# Reshaping an antibody Fv against toxin ParE1/3/4

The target was toxin ParE1/3/4 from Azospirillaceae.

Target sequence: MAKVVFSPLAKEDLRQIWSYIYTENPKAADDLIDAVFHFAEKFADFPKLGRDLGDVTAGLRSFPVAKSYVVLHRVTGRVVQILRLVHGQRDFDAIFDGFKDQGPPIS

Starting Fv, numbered sequentially along each chain: VH: QVQLQQSGGGLVQPGGSMKIFCAASGFRFKYYSIDWVRQSPEKGLEWVAEIENMWDNYETYYAESVKGRFTITRDDSKSRMSLQMNSLRAEDTGIYYCSGQLFEVVYWGQGTTVTVSS VL: DIQLTQTPLSLPVSLGDQASISCRSSQSLLDEFGNQNLHWYLQKPGQSPKLLIYKVSDLISGVPDRFSGSGSGTDFTLKISSVEAEDLGVYFCSQRYDPLTFGGGTKLEIK

The two are predicted to dock like this:
Amino acid sequence: MAKVVFSPLAKEDLRQIWSYIYTENPKAADDLIDAVFHFAEKFADFPKLGRDLGDVTAGLRSFPVAKSYVVLHRVTGRVVQILRLVHGQRDFDAIFDGFKDQGPPIS
Amino acid sequence: QVQLQQSGGGLVQPGGSMKIFCAASGFRFKYYSIDWVRQSPEKGLEWVAEIENMWDNYETYYAESVKGRFTITRDDSKSRMSLQMNSLRAEDTGIYYCSGQLFEVVYWGQGTTVTVSS
Amino acid sequence: DIQLTQTPLSLPVSLGDQASISCRSSQSLLDEFGNQNLHWYLQKPGQSPKLLIYKVSDLISGVPDRFSGSGSGTDFTLKISSVEAEDLGVYFCSQRYDPLTFGGGTKLEIK
């Protein structure tokens, strides 16, 4: 079973998205947190879930969460690091291009 | 309806022990970091202890004045938390609040009085 | 531990006055994401504290816009543009950067 770790930047992503949703729909904001935790539990058992982005950086992967969000994570040995949580594919593409230039952020 | 309902407390002699409780309802308790904060006329609001959620591996932290004497615990399956207080001193007297926080959402219990006196 | 020093300790006012409360931190509350991690609470008599302002300037839902917060780094200010009776009580600044601490409180009371 792999260990799952959230980077500081992923936690801040979650905070910002959660706060935005919470203003209009507190239940939907809480459901997002449920989905993120459920995803993290799945990754503990199945660390290779999602799209393989190893061409960009070794171990980099992405996985859709809830309806409109994408989790970006990296698998290194027995550790799955959640790097970012973004809304929509265009936000992911902007961050993905940043990874091509600089590599994924360090926890 | 959101609620942090506190119970326990009362009078105890110096050197004694007491356990106080907090029960949550109406919100998803397991995502919140949980604190005990006490209030006295002499020291105002004084943080006592914290237990994080599973996100941060349930790490616990204690104020230096209570470390080694107090133990914070939580049970997410029952949406409950407690503070075990041992070797109580007069300066531990105060109103004890439980509090839960997730980002800008903060809930507080109603407070329970702990009095340490001969 | 991060110490928070509030001034004044007591602030007598007349209704309708402007009020200003200061909080100074023993170290910077700016995090790596640009957040200023200073918060403001109000405690009315016989009640538990209530969060008013999150991260310096973000008013909690239901808090009137006569409240405002400003500051950065180590120096922070809460202002009330026109004090109403419901605003009376004790104001605390707080931070949770590590560990949770509170200022000593400022009692807003009638002259």

Every structure and binding effect here was computed, not measured.

## The heavy-chain loops around target W18

I'd call the first variant, H:D56Q + H:F103D, a heavy loser for predicted binding. In the starting template, H:D56 formed a salt bridge with target K11, and H:F103 lay against L14, R15 and W18 (target residues carry no prefix). The variant could not be placed reliably. Losing a charge pair and putting a carboxylate on a largely hydrophobic patch could both have hurt, but their effects were not separated.

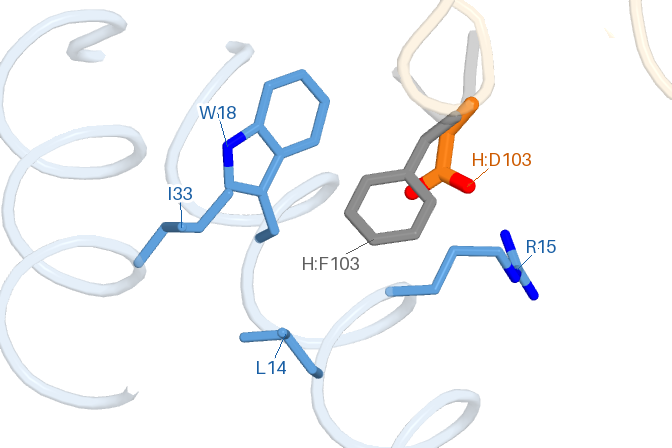
H:F103D laid onto the earlier pose near target L14, R15, W18 and I33, with the old side chain gray, the new one orange and target residues blue. Only one of the repeated predictions is pictured each time, with dashes for its possible hydrogen bonds; some don't hold up in repeat predictions, and the text doesn't count them.

With the template as the baseline, H:V105A raised predicted affinity and was carried forward. Alanine kept valine's contacts with target W18 and Y22, and H:Y107 gained a hydrogen bond to Y22. The smaller side chain probably let the base of CDR-H3 settle against these rings.

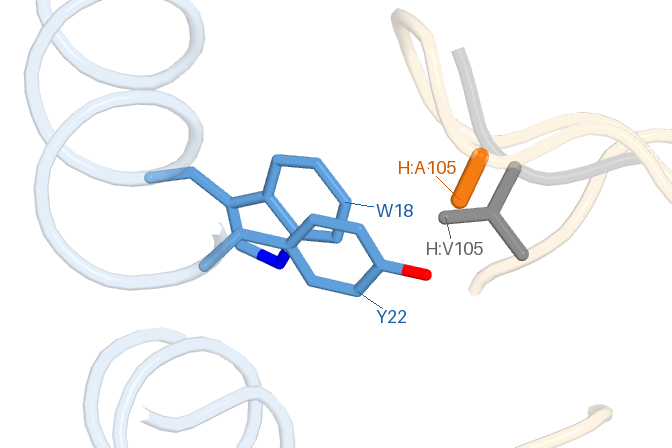
H:V105A beside target W18 and Y22.

With H:F103Y + H:E104D included, the binder was expected to underperform the template badly. H:F103 had covered target L14, R15 and W18, while H:E104 touched W18 and hydrogen-bonded to S19. No trustworthy pose remained. Both substitutions look conservative, but a buried hydroxyl needs a partner, and a shorter acid may not have reached S19.

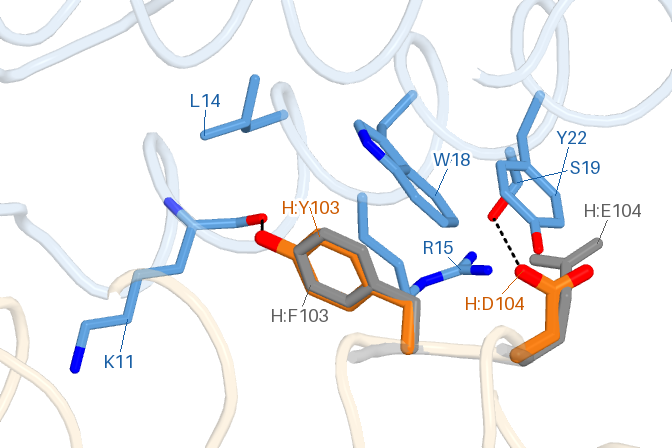
H:F103Y + H:E104D among target L14, R15, W18 and S19.

Introducing H:R28K + H:L102V gave a decline in modelled binding. Lysine kept arginine's salt bridges to target D31 and D34, and valine still met W18, so the contacts explained little. Arginine's broader charged group or leucine's longer reach may have mattered.

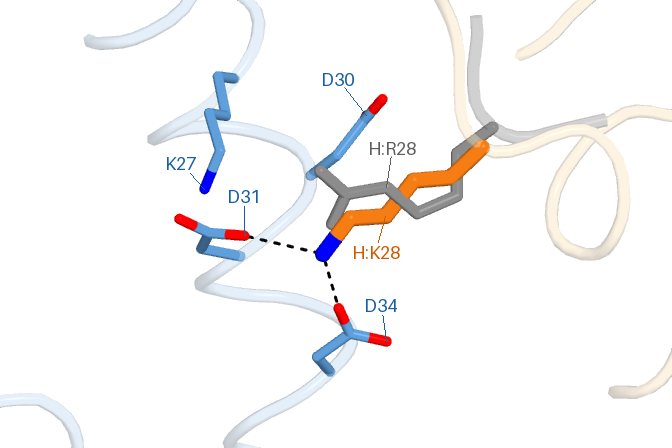
H:R28K near target K27, D30, D31 and D34.

## Around target I33 and F37

Following H:W55M, predicted binding was enhanced, and methionine joined the template. Tryptophan had contacted target F6, L14, I33 and F37, whereas methionine lay against F6, K11 and F37. Elsewhere, H:N53 now reached F37, H:M54 reached E41 and H:L102 reached I33. I suspect that a flexible hydrophobic chain left the surrounding residues more room to close in than the rigid indole had.

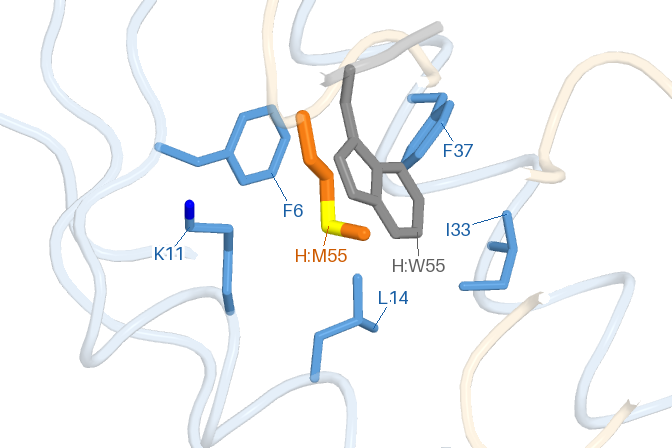
H:W55M among target F6, K11, L14, I33 and F37.

I'd call H:K30R neutral for predicted binding, and lysine stayed. It had no stable partner, while arginine formed a salt bridge with target E41. An exposed charge pair may barely repay the cost of shedding water.

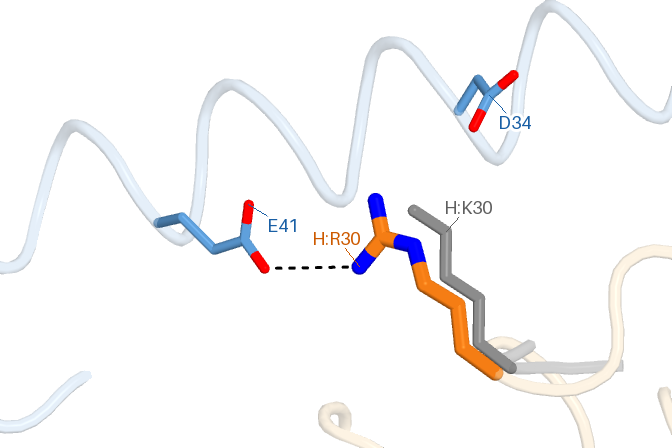
H:K30R near target D34 and E41.

Against the template, H:L102S lowered computed affinity sharply. Leucine had rested on target W18 and I33, and serine only grazed them. A small polar group presumably left this hydrophobic surface poorly covered.

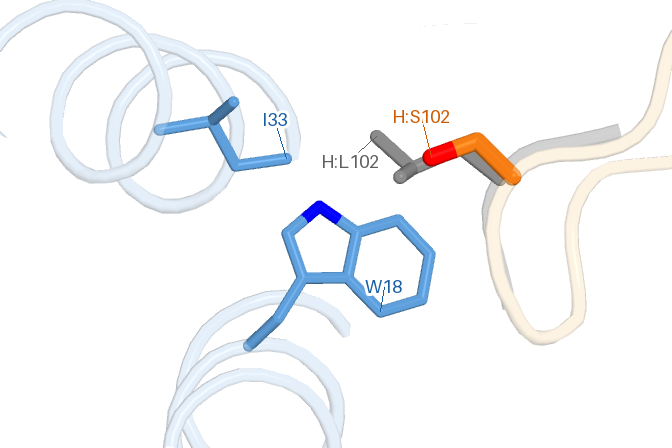
H:L102S beside target W18 and I33.

With H:K30R + H:Y31T included, the binder was predicted to outbind the template, and both were kept. Threonine retained tyrosine's packing against target I33, D34 and F37 but gave up its hydrogen bond to D34. H:R30 now formed salt bridges with both D34 and E41 and hydrogen-bonded to the D34 backbone. H:Y32 gained a hydrogen bond to D30, while H:R28 lost its bond to the D30 backbone and settled against D31 and D34.

Since H:K30R alone had been neutral, the gain apparently needed H:Y31T, perhaps because removing the ring opened a path to D34. Threonine was never tried alone, so it may also have needed the arginine.

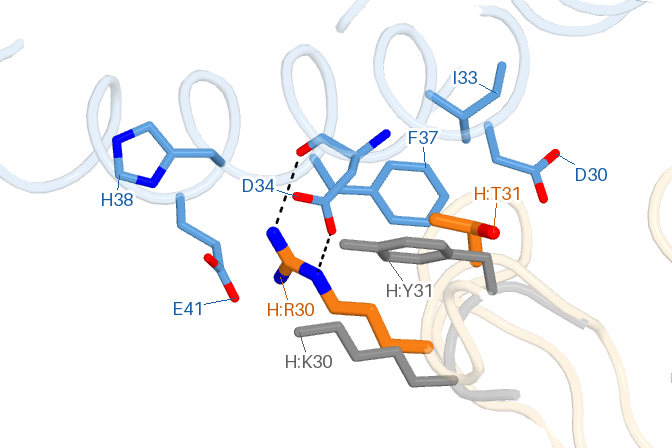
H:K30R + H:Y31T near target D30, I33, D34, F37 and E41.

## CDR-H2 and the light-chain flank

Introducing H:M54L gave no appreciable shift in predicted binding, and methionine stayed. Leucine held the contacts with target F6, F37 and E41 but dropped V4, suggesting that a similar-sized hydrophobe served about as well.

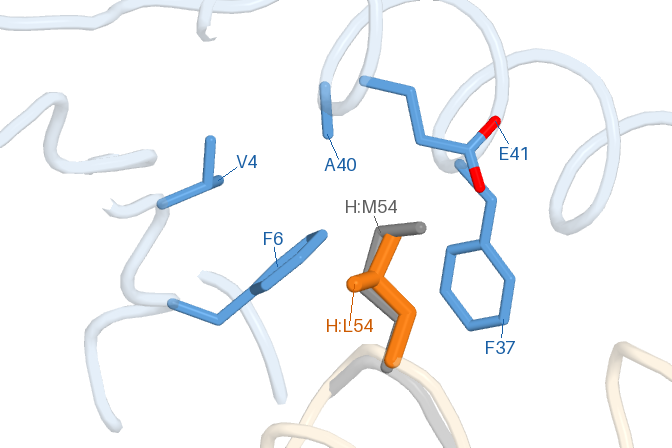
H:M54L among target V4, F6, F37 and E41.

Following H:M54L + L:E32Q, modelled binding was essentially unaltered, and neither was retained. This time leucine kept all of methionine's partners, including target V4. Light-chain residue 32 only brushed P8 as either acid or amide, so its charge probably had little to act on.

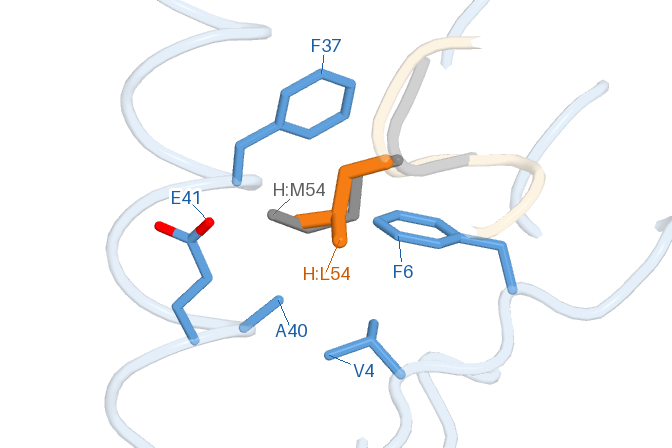
H:M54L beside target V4, F6, F37, A40 and E41.

I'd call L:K55W neutral for computed binding, so the template stood. Lysine had lain against target R15, positive beside positive. Tryptophan kept the contact without the like charge, and H:F103 picked up I33. That looked favorable, and the contacts did not explain why no gain followed.

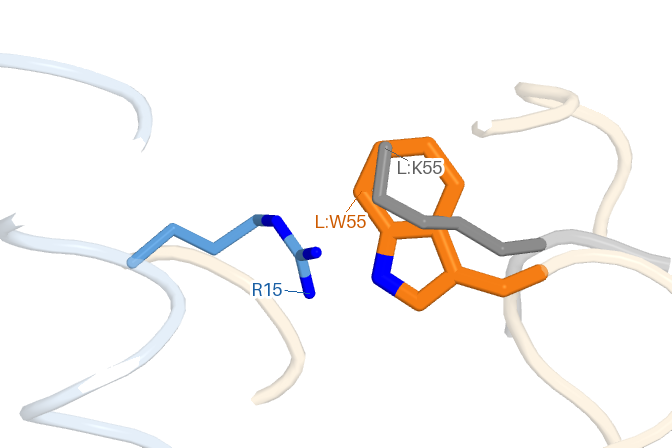
L:K55W next to target R15.

Relative to the template, H:M54L + L:L30V kept predicted affinity near baseline and was not adopted. Leucine at heavy-chain position 54 again met target F6, F37 and E41 without V4. Neither side chain at light-chain position 30 made lasting contact with the target.

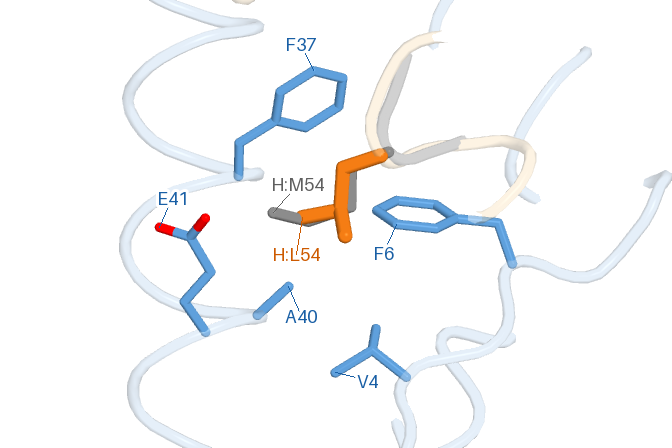
H:M54L with target V4, F6, F37, A40 and E41.

## The margins of CDR-H1 and CDR-H2

With H:S33T included, the binder was expected to track the template closely, and serine stayed. Neither residue engaged the target consistently. H:R28 lost its packing against target D31, at no evident cost.

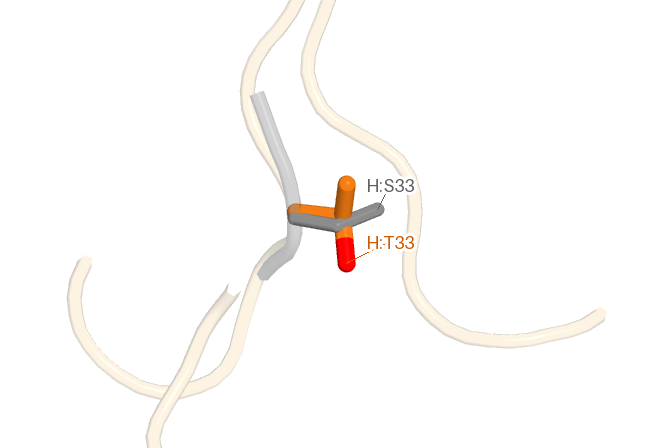
H:S33T, with no target residue close enough to draw.

Introducing H:E52G produced no real shift in modelled binding, and glutamate stayed. The position had no persistent target partner before or after. The H:M55 backbone gained a hydrogen bond to target K11 while that residue lost contact with L14, changes that may have offset each other.

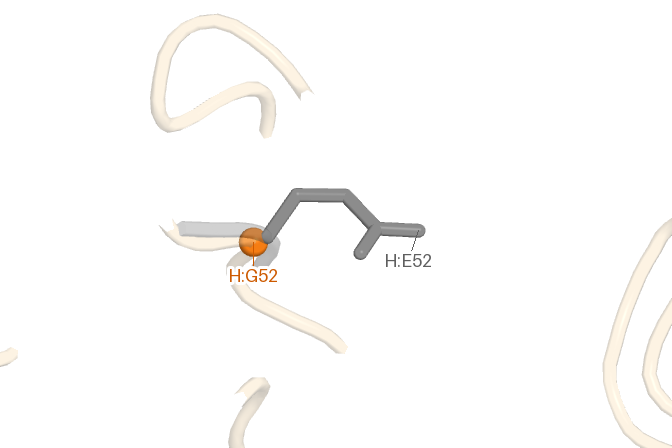
H:E52G, with no target residue within drawing range.

## The target helix from K11 to W18

Following H:L102T, predicted binding was reduced. Threonine still touched target W18, as leucine had, but it is shorter and partly polar. Together with the larger loss for serine and the decline in the valine-containing pair, this suggested that the site rewarded leucine's reach and nonpolar bulk.

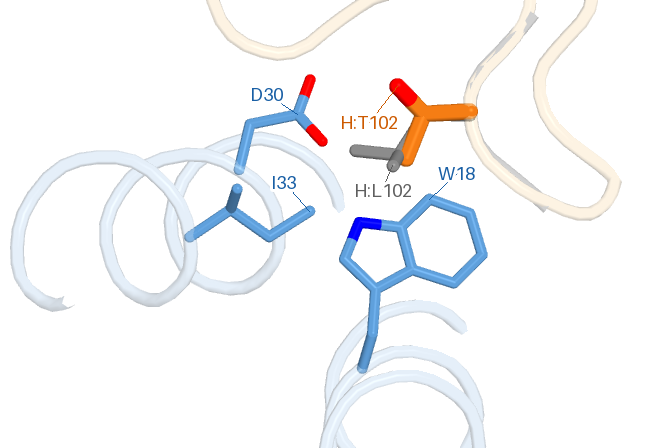
H:L102T near target W18, D30 and I33.

I'd call H:D56N + L:K55D neutral for predicted binding, and neither was carried forward. Asparagine replaced the salt bridge to target K11 with a hydrogen bond. The light-chain aspartate lost lysine's contact with R15 and formed no stable pair with it, despite the opposite charge. H:R28 also stopped packing against D31 and H:M55 against K11, and H:E104 lost its hydrogen bond to S19. Relief of repulsion near R15 may have balanced these losses.

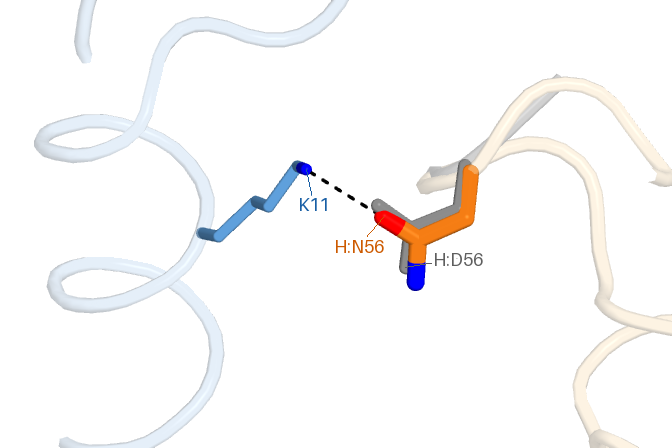
H:D56N beside target K11.

## The whole interface

The best design combined H:K30R + H:Y31T + H:W55M + H:V105A. It had a confidently modelled interface and was predicted to bind far better than the starting Fv.

Final sequence: VH: QVQLQQSGGGLVQPGGSMKIFCAASGFRFRTYSIDWVRQSPEKGLEWVAEIENMMDNYETYYAESVKGRFTITRDDSKSRMSLQMNSLRAEDTGIYYCSGQLFEAVYWGQGTTVTVSS VL: DIQLTQTPLSLPVSLGDQASISCRSSQSLLDEFGNQNLHWYLQKPGQSPKLLIYKVSDLISGVPDRFSGSGSGTDFTLKISSVEAEDLGVYFCSQRYDPLTFGGGTKLEIK

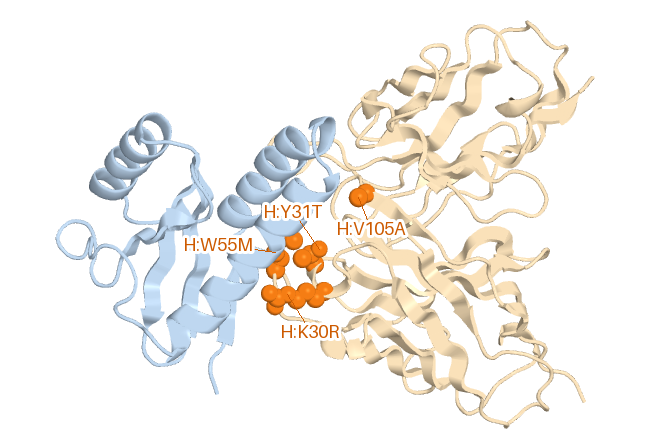
The final complex, with the target pale blue, the binder pale orange and side chains that differ from the start as orange spheres.

The predictions favored a hydrophobic center built from the heavy chain: H:L102 on target W18, H:F103 across L14, R15 and W18, and a small H:A105 against W18 and Y22. Over F6 and F37, they preferred methionine to tryptophan at H:55 and accepted methionine or leucine at H:54.

Around that center, they favored arginines at H:28 and H:30 facing the target's acidic D31, D34 and E41, with a compact threonine at H:31. H:D56 paired with K11 and H:E104 with S19, although neither interaction appeared indispensable. L:F33 covered P8, L9 and E12, and L:N35 hydrogen-bonded to E12 and R15, but neither was varied.

The predictions argued most clearly against shorter, polar residues at H:102. They also counselled keeping phenylalanine at H:103, since both variants that replaced it fared far worse, though each carried a second substitution. Variants that changed the margins, or removed the like charge beside R15, brought no predicted gain.